Side-chain substitutions in a nanobody against a Peronospora elicitin

The target is an elicitin from Peronospora.

Target sequence: MNTYFTFAVAALSIISSVYAEKTYNQMDCMPEETQKSYLLLSPMLSDVNLDTCSKKTNFNLMSSTSLPSEKKTKEMCAAKECVMLIDKIKALGPVDCKVLIPTSNLKVNILEMTSTFDSKCKTNDHFGVHAYEG

Starting nanobody sequence: QVQLQESGGGLVQAGGSLRLSCAASGSDLSDSIMGWYRQAPGKQRELVAVILLGNTLSADSVKGRFTISRDNAKNTVYLQMDSLRPEDTAVYYCNAIVLRGPIPEYWGQGTQVTVSS

Folding the sequences together gives this model.
Amino acid sequence: MNTYFTFAVAALSIISSVYAEKTYNQMDCMPEETQKSYLLLSPMLSDVNLDTCSKKTNFNLMSSTSLPSEKKTKEMCAAKECVMLIDKIKALGPVDCKVLIPTSNLKVNILEMTSTFDSKCKTNDHFGVHAYEG
Amino acid sequence: QVQLQESGGGLVQAGGSLRLSCAASGSDLSDSIMGWYRQAPGKQRELVAVILLGNTLSADSVKGRFTISRDNAKNTVYLQMDSLRPEDTAVYYCNAIVLRGPIPEYWGQGTQVTVSS
Repeated sequence: MNTYFTFAVAALSIISSVYAEKTYNQMDCMPEETQKSYLLLSPMLSDVNLDTCSKKTNFNLMSSTSLPSEKKTKEMCAAKECVMLIDKIKALGPVDCKVLIPTSNLKVNILEMTSTFDSKCKTNDHFGVHAYEG
Repeated sequence: QVQLQESGGGLVQAGGSLRLSCAASGSDLSDSIMGWYRQAPGKQRELVAVILLGNTLSADSVKGRFTISRDNAKNTVYLQMDSLRPEDTAVYYCNAIVLRGPIPEYWGQGTQVTVSS
């Protein structure tokens, strides 16, 4: 590999880091990370917003076998109980790896799911207000 | 080694009640995820209810009718089944996920619940 190719690869990596959207770890959680994830989610099992979000949208992180489609995601954005639930999970500091949800066998990066949910929902508000407030 | 023994299944009329028990041996499971799943003929196994550290979740189809609980002194988890319907007919399985080391999972052999109309 010649010298200018090596510099080009390094330069593209730096540019990708500056302009790239956040990336998430797609590897399975190690056992310690899995334990942390299960204990972090235990209070969410009894959260009334989990139940109400599920009834409104037919999506429940603990029992659904797939991540929500784009249509389902839009329904969840419109349900305040879903938004409140996602915000609470996000505040608990989920681990950046794919954890197996044992009640459904869904494998999911909870940090990715909760962080990308916010971005998908925020464009439905008054863009003009957000765009001008820096 | 962890062993799970279900009991309490049987035949019951619609509208009746049953209480399933799952006695665990071989390890203290008070910090474990414990749950009940069921499998009806021709269907996939589905979640019924789960408990971890006193927090519970039940499937929408049984919410308000079924209650999971745990007695840590007896190392036993229960499923109280009220207002039973013929659709609840299935084999019910106890499950435990131990939150230590490699996070091992254990299943009971199942107990039949049959709800007649």

All structures and binding changes described here are computed predictions, not measurements.

The first variant carries N55G in the binder's CDR2, where the asparagine rests against target S42 and L45. It should bind much less tightly than the starting design, which serves as the current lead. No reliable bound structure emerges. Glycine removes the side chain and loosens the backbone, and either effect could unsettle the loop.

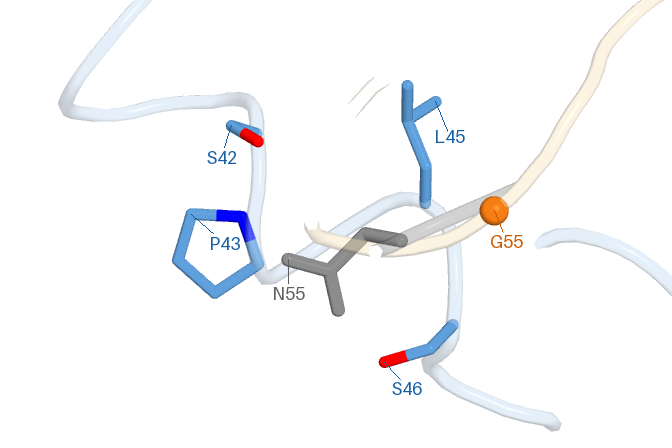
N55G near target S42, P43, L45 and S46, with the old side chain in gray, the new residue in orange and target residues in blue. Throughout, dashed lines are the polar contacts of just the one model drawn; the discussion ignores those that don't recur across predictions.

I97L alters a CDR3 residue that sits against target P102. It is likely to be highly detrimental to binding, and the nanobody's placement becomes uncertain. Leucine matches isoleucine in size and hydrophobicity, so the position of the branch may be what matters.

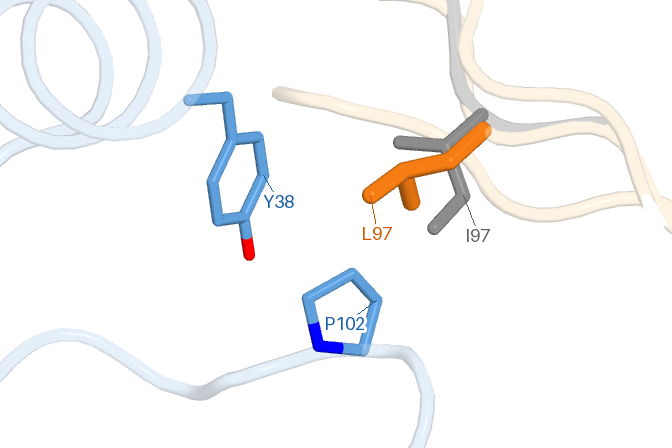
I97L with target Y38 and P102.

L52D puts an acid in place of the CDR2 leucine that contacts target S42. Applied to the current lead, it is predicted to strongly disfavor binding. The complex cannot be modelled with confidence, plausibly because a charge is costly to bury here.

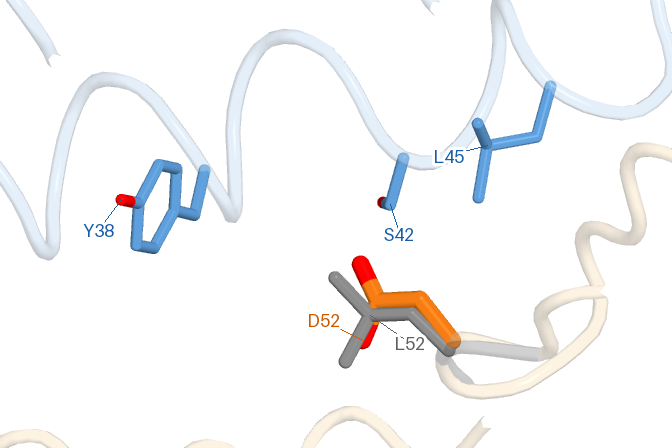
L52D, overlaid on the earlier design's pose, with target Y38, S42 and L45.

L52M replaces the same leucine, beside target S42, with another nonpolar residue. This variant should bind far more weakly than the current lead. Its binding geometry is also unresolved, which suggests that hydrophobicity is not enough and that shape counts too.

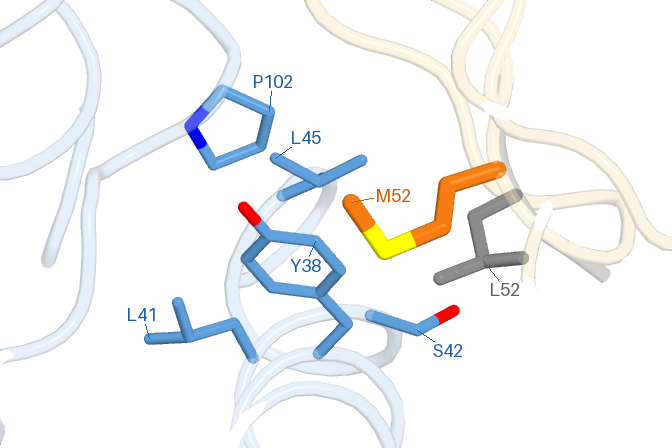
L52M with target Y38, L41, S42, L45 and P102.

P102F changes a proline in the binder's CDR3 that only grazes target P31. It is likely beneficial for binding, and the variant becomes the current lead. The phenylalanine makes equally faint contact, so the contacts do not explain the gain.

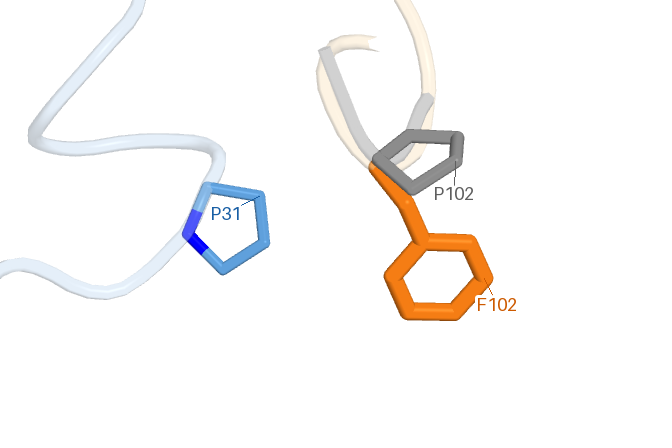
The binder's P102F with target P31.

V50Y enlarges a CDR2 valine that leans on target T103. In the prediction, it strongly disfavors binding relative to the current lead. The tyrosine reaches target P102 as well as T103, but its bulky, polar-tipped ring may fit the space poorly. Added contact need not mean a better fit.

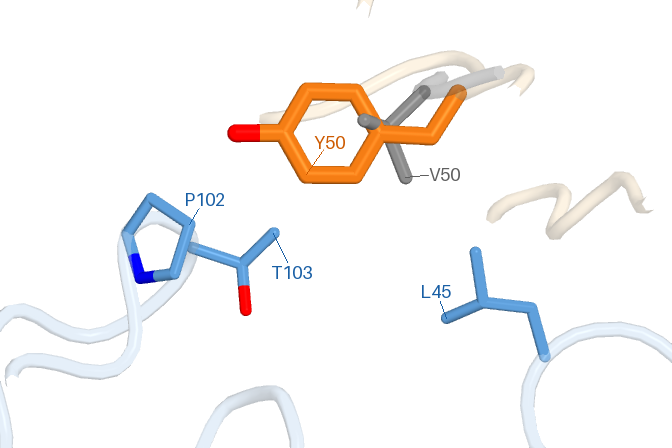
V50Y with target L45, P102 and T103.

V50I/L53N changes that valine next to target T103, along with a CDR2 leucine that skims target L39 and S42. The variant should bind more tightly than the current lead, and both substitutions are carried forward. Binder I50 keeps T103 and adds target L45, while N53 stays at the margin. An extra methyl group may fill a nonpolar gap, and asparagine may suit an exposed edge, but their contributions cannot be separated.

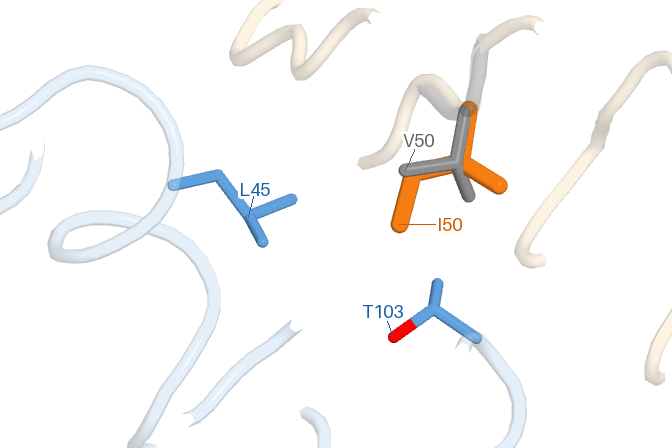
V50I with target L45 and T103.

In N55Q/G101D, the binder's original asparagine lies against target S42 and L45 and now hydrogen-bonds to S42 and S46, while its CDR3 glycine just brushes target P31. The pair is likely very detrimental relative to the current lead. No dependable complex is obtained. A longer amide could misalign the hydrogen bonds, or aspartate could strain the loop.

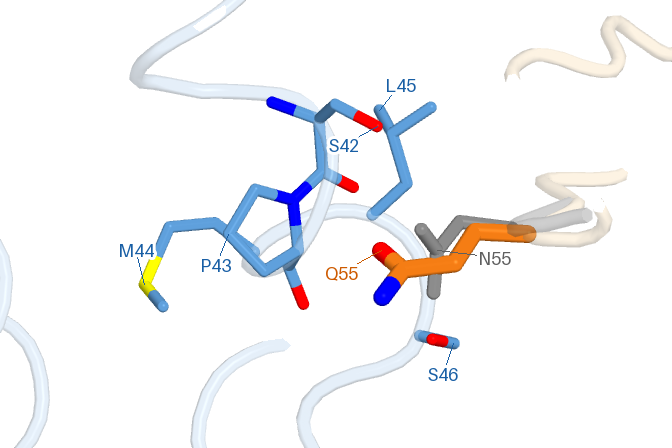
N55Q, overlaid on the earlier design's pose, with target S42 through S46.

L52Y introduces a ring where the binder's leucine touches target S42 and hydrogen-bonds to it through the backbone. Applied to the current lead, it is expected to disfavor binding. The tyrosine spreads over target Y38, L39 and S42 but loses that bond. Binder N53 gains a hydrogen bond to S42, the backbone bond to target Q35 passes from binder L99 to G101, and L99 leaves target L39. The ring may win its contacts at a neighbor's expense.

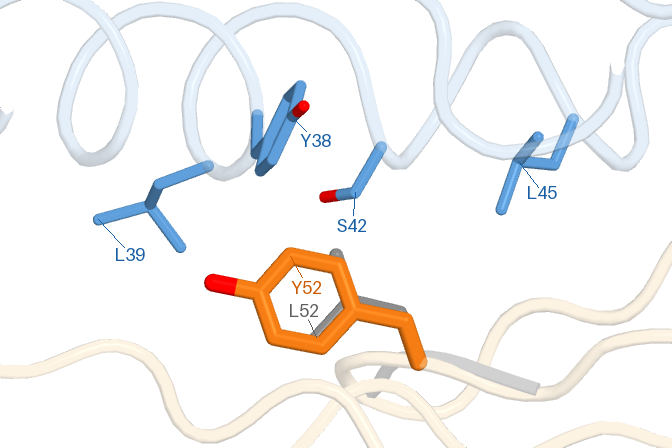
L52Y with target Y38, L39, S42 and L45.

G101K puts a long, positive side chain on the CDR3 glycine at the fringe of target P31. The variant should bind much less tightly than the current lead. The lysine hardly engages P31, and binder F102 loses the packing it has by now developed there. Glycine probably permits a loop shape that holds its neighbor in place.

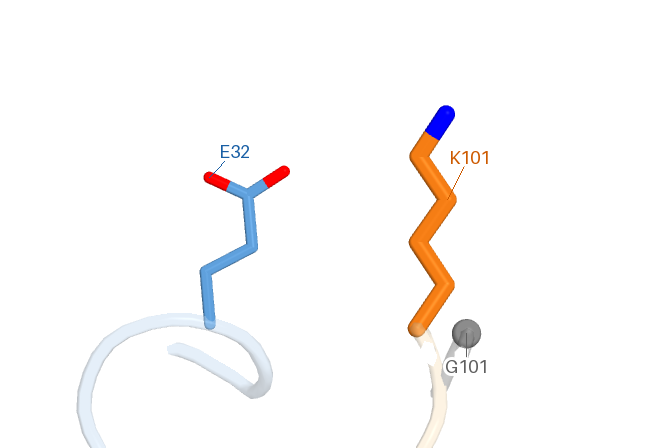
G101K with target E32.

L52N swaps the leucine that contacts and backbone-bonds to target S42 for a small amide. It is likely to be markedly detrimental compared with the current lead. The asparagine still touches and hydrogen-bonds to S42, and binder T56 gains a backbone bond to target S46. These polar links apparently cannot replace leucine's nonpolar bulk.

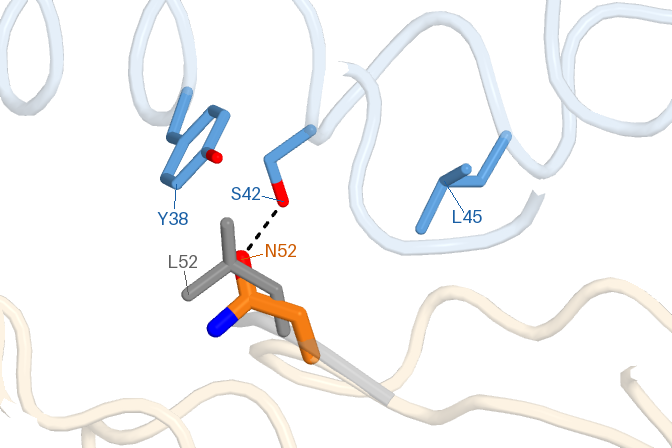
L52N with target Y38, S42 and L45.

I33W/L52Y enlarges both the CDR1 isoleucine against target Y38 and the CDR2 leucine against target S42. Together they are predicted to strongly disfavor binding relative to the current lead. The tryptophan contacts target Y38, L41, L45, M62 and P102. The tyrosine meets target L39 and S42 without the backbone bond, and binder I103 picks up Y38. Two large rings may crowd the interface, though the tryptophan is not tested alone.

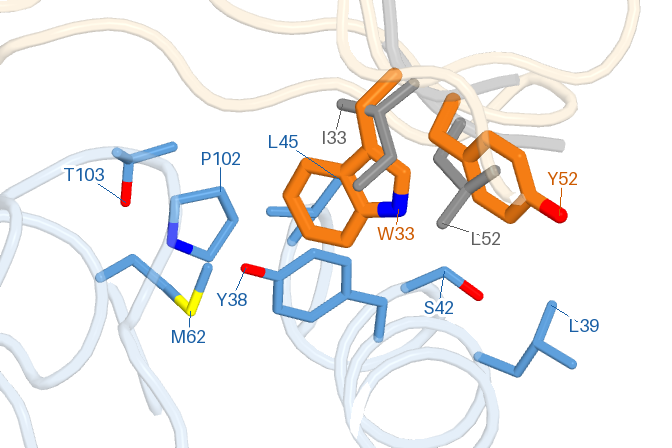
I33W/L52Y with target Y38, L39, S42, L45, M62, P102 and T103.

I97S places a small polar residue where the binder's isoleucine meets target P102. This variant should bind far less tightly than the current lead, and it has no trustworthy docked arrangement. Taken with I97L, it suggests that this site needs both the bulk and the shape of isoleucine.

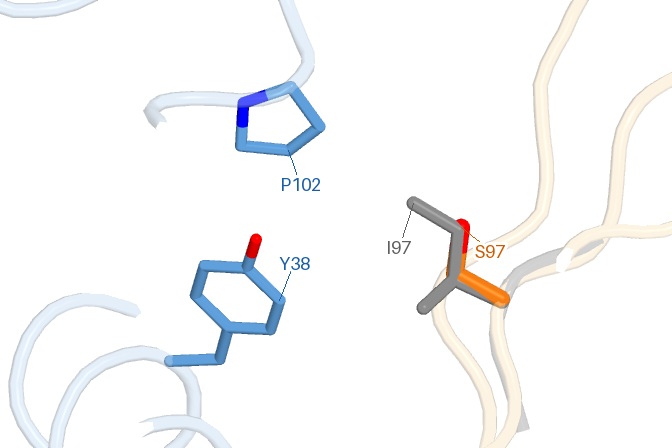
I97S, overlaid on the earlier design's pose, with target Y38 and P102.

L99Y replaces a CDR3 leucine that lies across target Y38 and L39 and bonds through its backbone to target Q35. It is likely severely detrimental relative to the current lead. The new contacts cannot be assigned reliably, but the ring may be too large to sit against this helix.

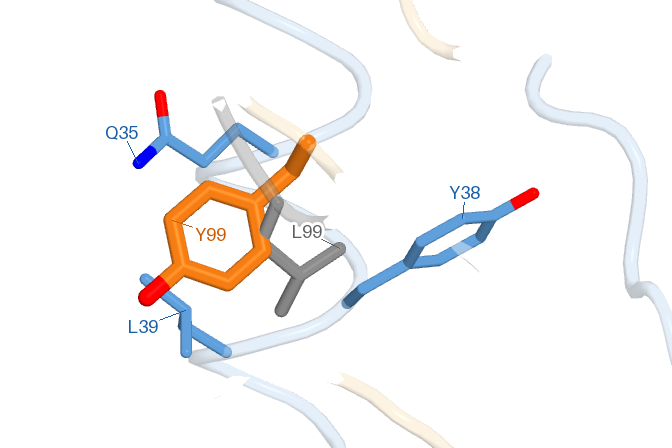
L99Y, overlaid on the earlier design's pose, with target Q35, Y38 and L39.

L57Y makes the same exchange in CDR2, where the leucine touches target L45 and M62. Applied to the current lead, it is predicted to favor binding and is kept. The tyrosine retains those contacts, reaches target L50 and hydrogen-bonds to target N60. A ring with a hydroxyl seems well suited to this nonpolar patch with a polar rim. Elsewhere, binder Y37 loses its hydrogen bond to the backbone of target P102, and the bond to target Q35 moves from binder L99 to G101.

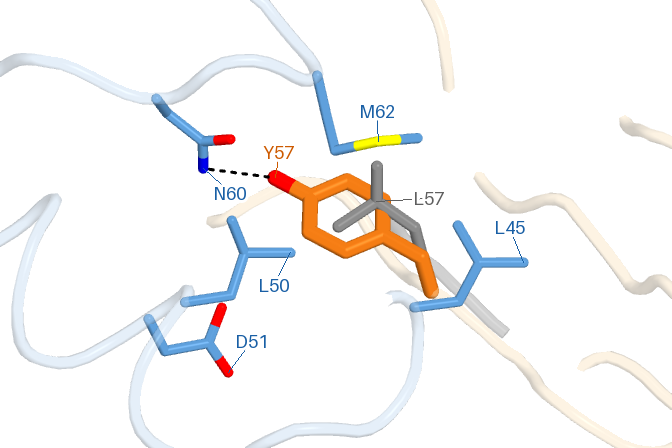
L57Y with target L45, L50, D51, N60 and M62.

L52Y is now applied to this lead, in which the leucine contacts target Y38, L39 and S42. The variant should bind about as well as the current lead, which stays unchanged. The tyrosine covers the same residues, binder N53 and N55 gain hydrogen bonds to target S42, and binder L99 again loses target L39. Gains and losses may cancel here. Since the same substitution was unfavorable before L57Y, its effect appears to depend on its surroundings.

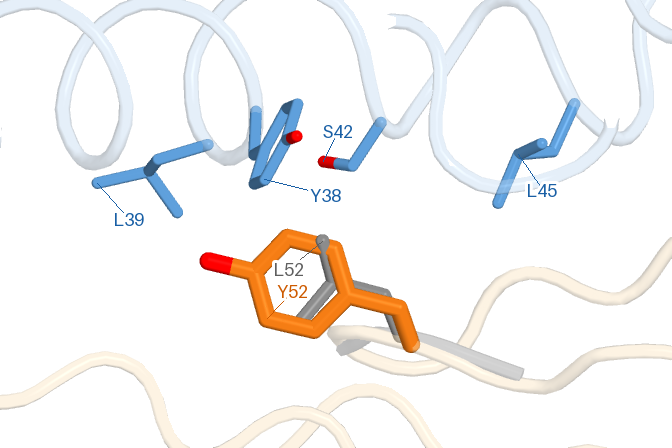
L52Y in the design carrying Y57, with target Y38, L39, S42 and L45.

I33M/I50F replaces two binder isoleucines, the first against target Y38 and the second against target L45 and T103. The pair is likely detrimental relative to the current lead. The old contacts persist, with methionine adding target P102 and phenylalanine adding target M62. Compact branched side chains may fit better, although either substitution could be responsible.

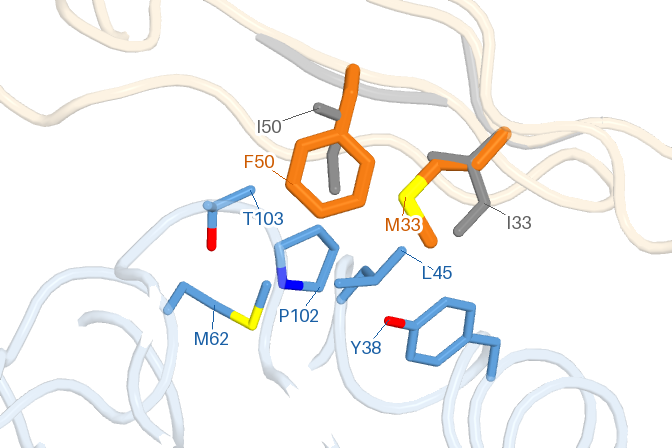
I33M/I50F with target Y38, L45, M62, P102 and T103.

N53D/Y57F changes the binder asparagine at the edge of target L39 and S42, and the tyrosine that covers target L45, L50 and M62 and bonds to N60. Applied to the current lead, the pair is expected to disfavor binding. The phenylalanine keeps the packing and touches N60 but cannot hydrogen-bond to it, while the aspartate only grazes S42. The missing hydroxyl is a plausible cause, but the new charge may also contribute.

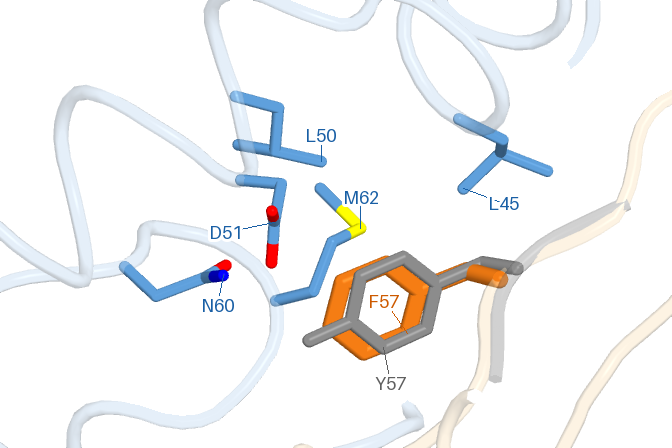
Y57F with target L45, L50, D51, N60 and M62.

The best design overall carries V50I/L53N/L57Y/P102F. Its interface is modelled with confidence, and it is predicted to bind far better than the starting nanobody.

Final sequence: QVQLQESGGGLVQAGGSLRLSCAASGSDLSDSIMGWYRQAPGKQRELVAIILNGNTYSADSVKGRFTISRDNAKNTVYLQMDSLRPEDTAVYYCNAIVLRGFIPEYWGQGTQVTVSS

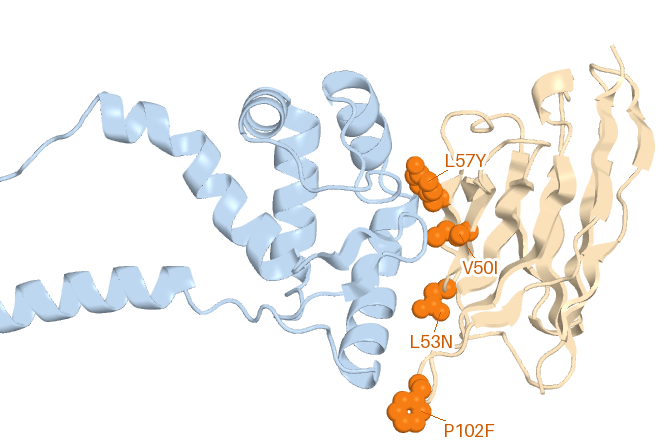
The final complex, with the target in pale blue, the binder in pale orange and the side chains that differ from the start as orange spheres.

The predictions favor a binder that covers target Y38, L39, L45, P102 and T103 with medium-sized, branched nonpolar side chains: isoleucine at binder positions 33, 50 and 97, and leucine at 52 and 99. They favor N55 for hydrogen bonding near target S42 and S46, and Y57 for spanning target L45, L50 and M62 while bonding to N60. In CDR3, G101, F102 and I103 cover the target helix from P31 to Q35, with glycine probably preserving the loop's shape. The binder's peripheral position 53 accepts a neutral polar residue.

The predictions argue against aspartate, asparagine or methionine at binder position 52, glycine at 55, lysine at 101, and even a conservative change at 97. Aromatic rings are favored at 57 and 102, but are at best neutral at 52 and appear only in weaker-ranked variants at 33, 50 and 99. On this surface, predicted binding follows how well a side chain fits more than how much it touches.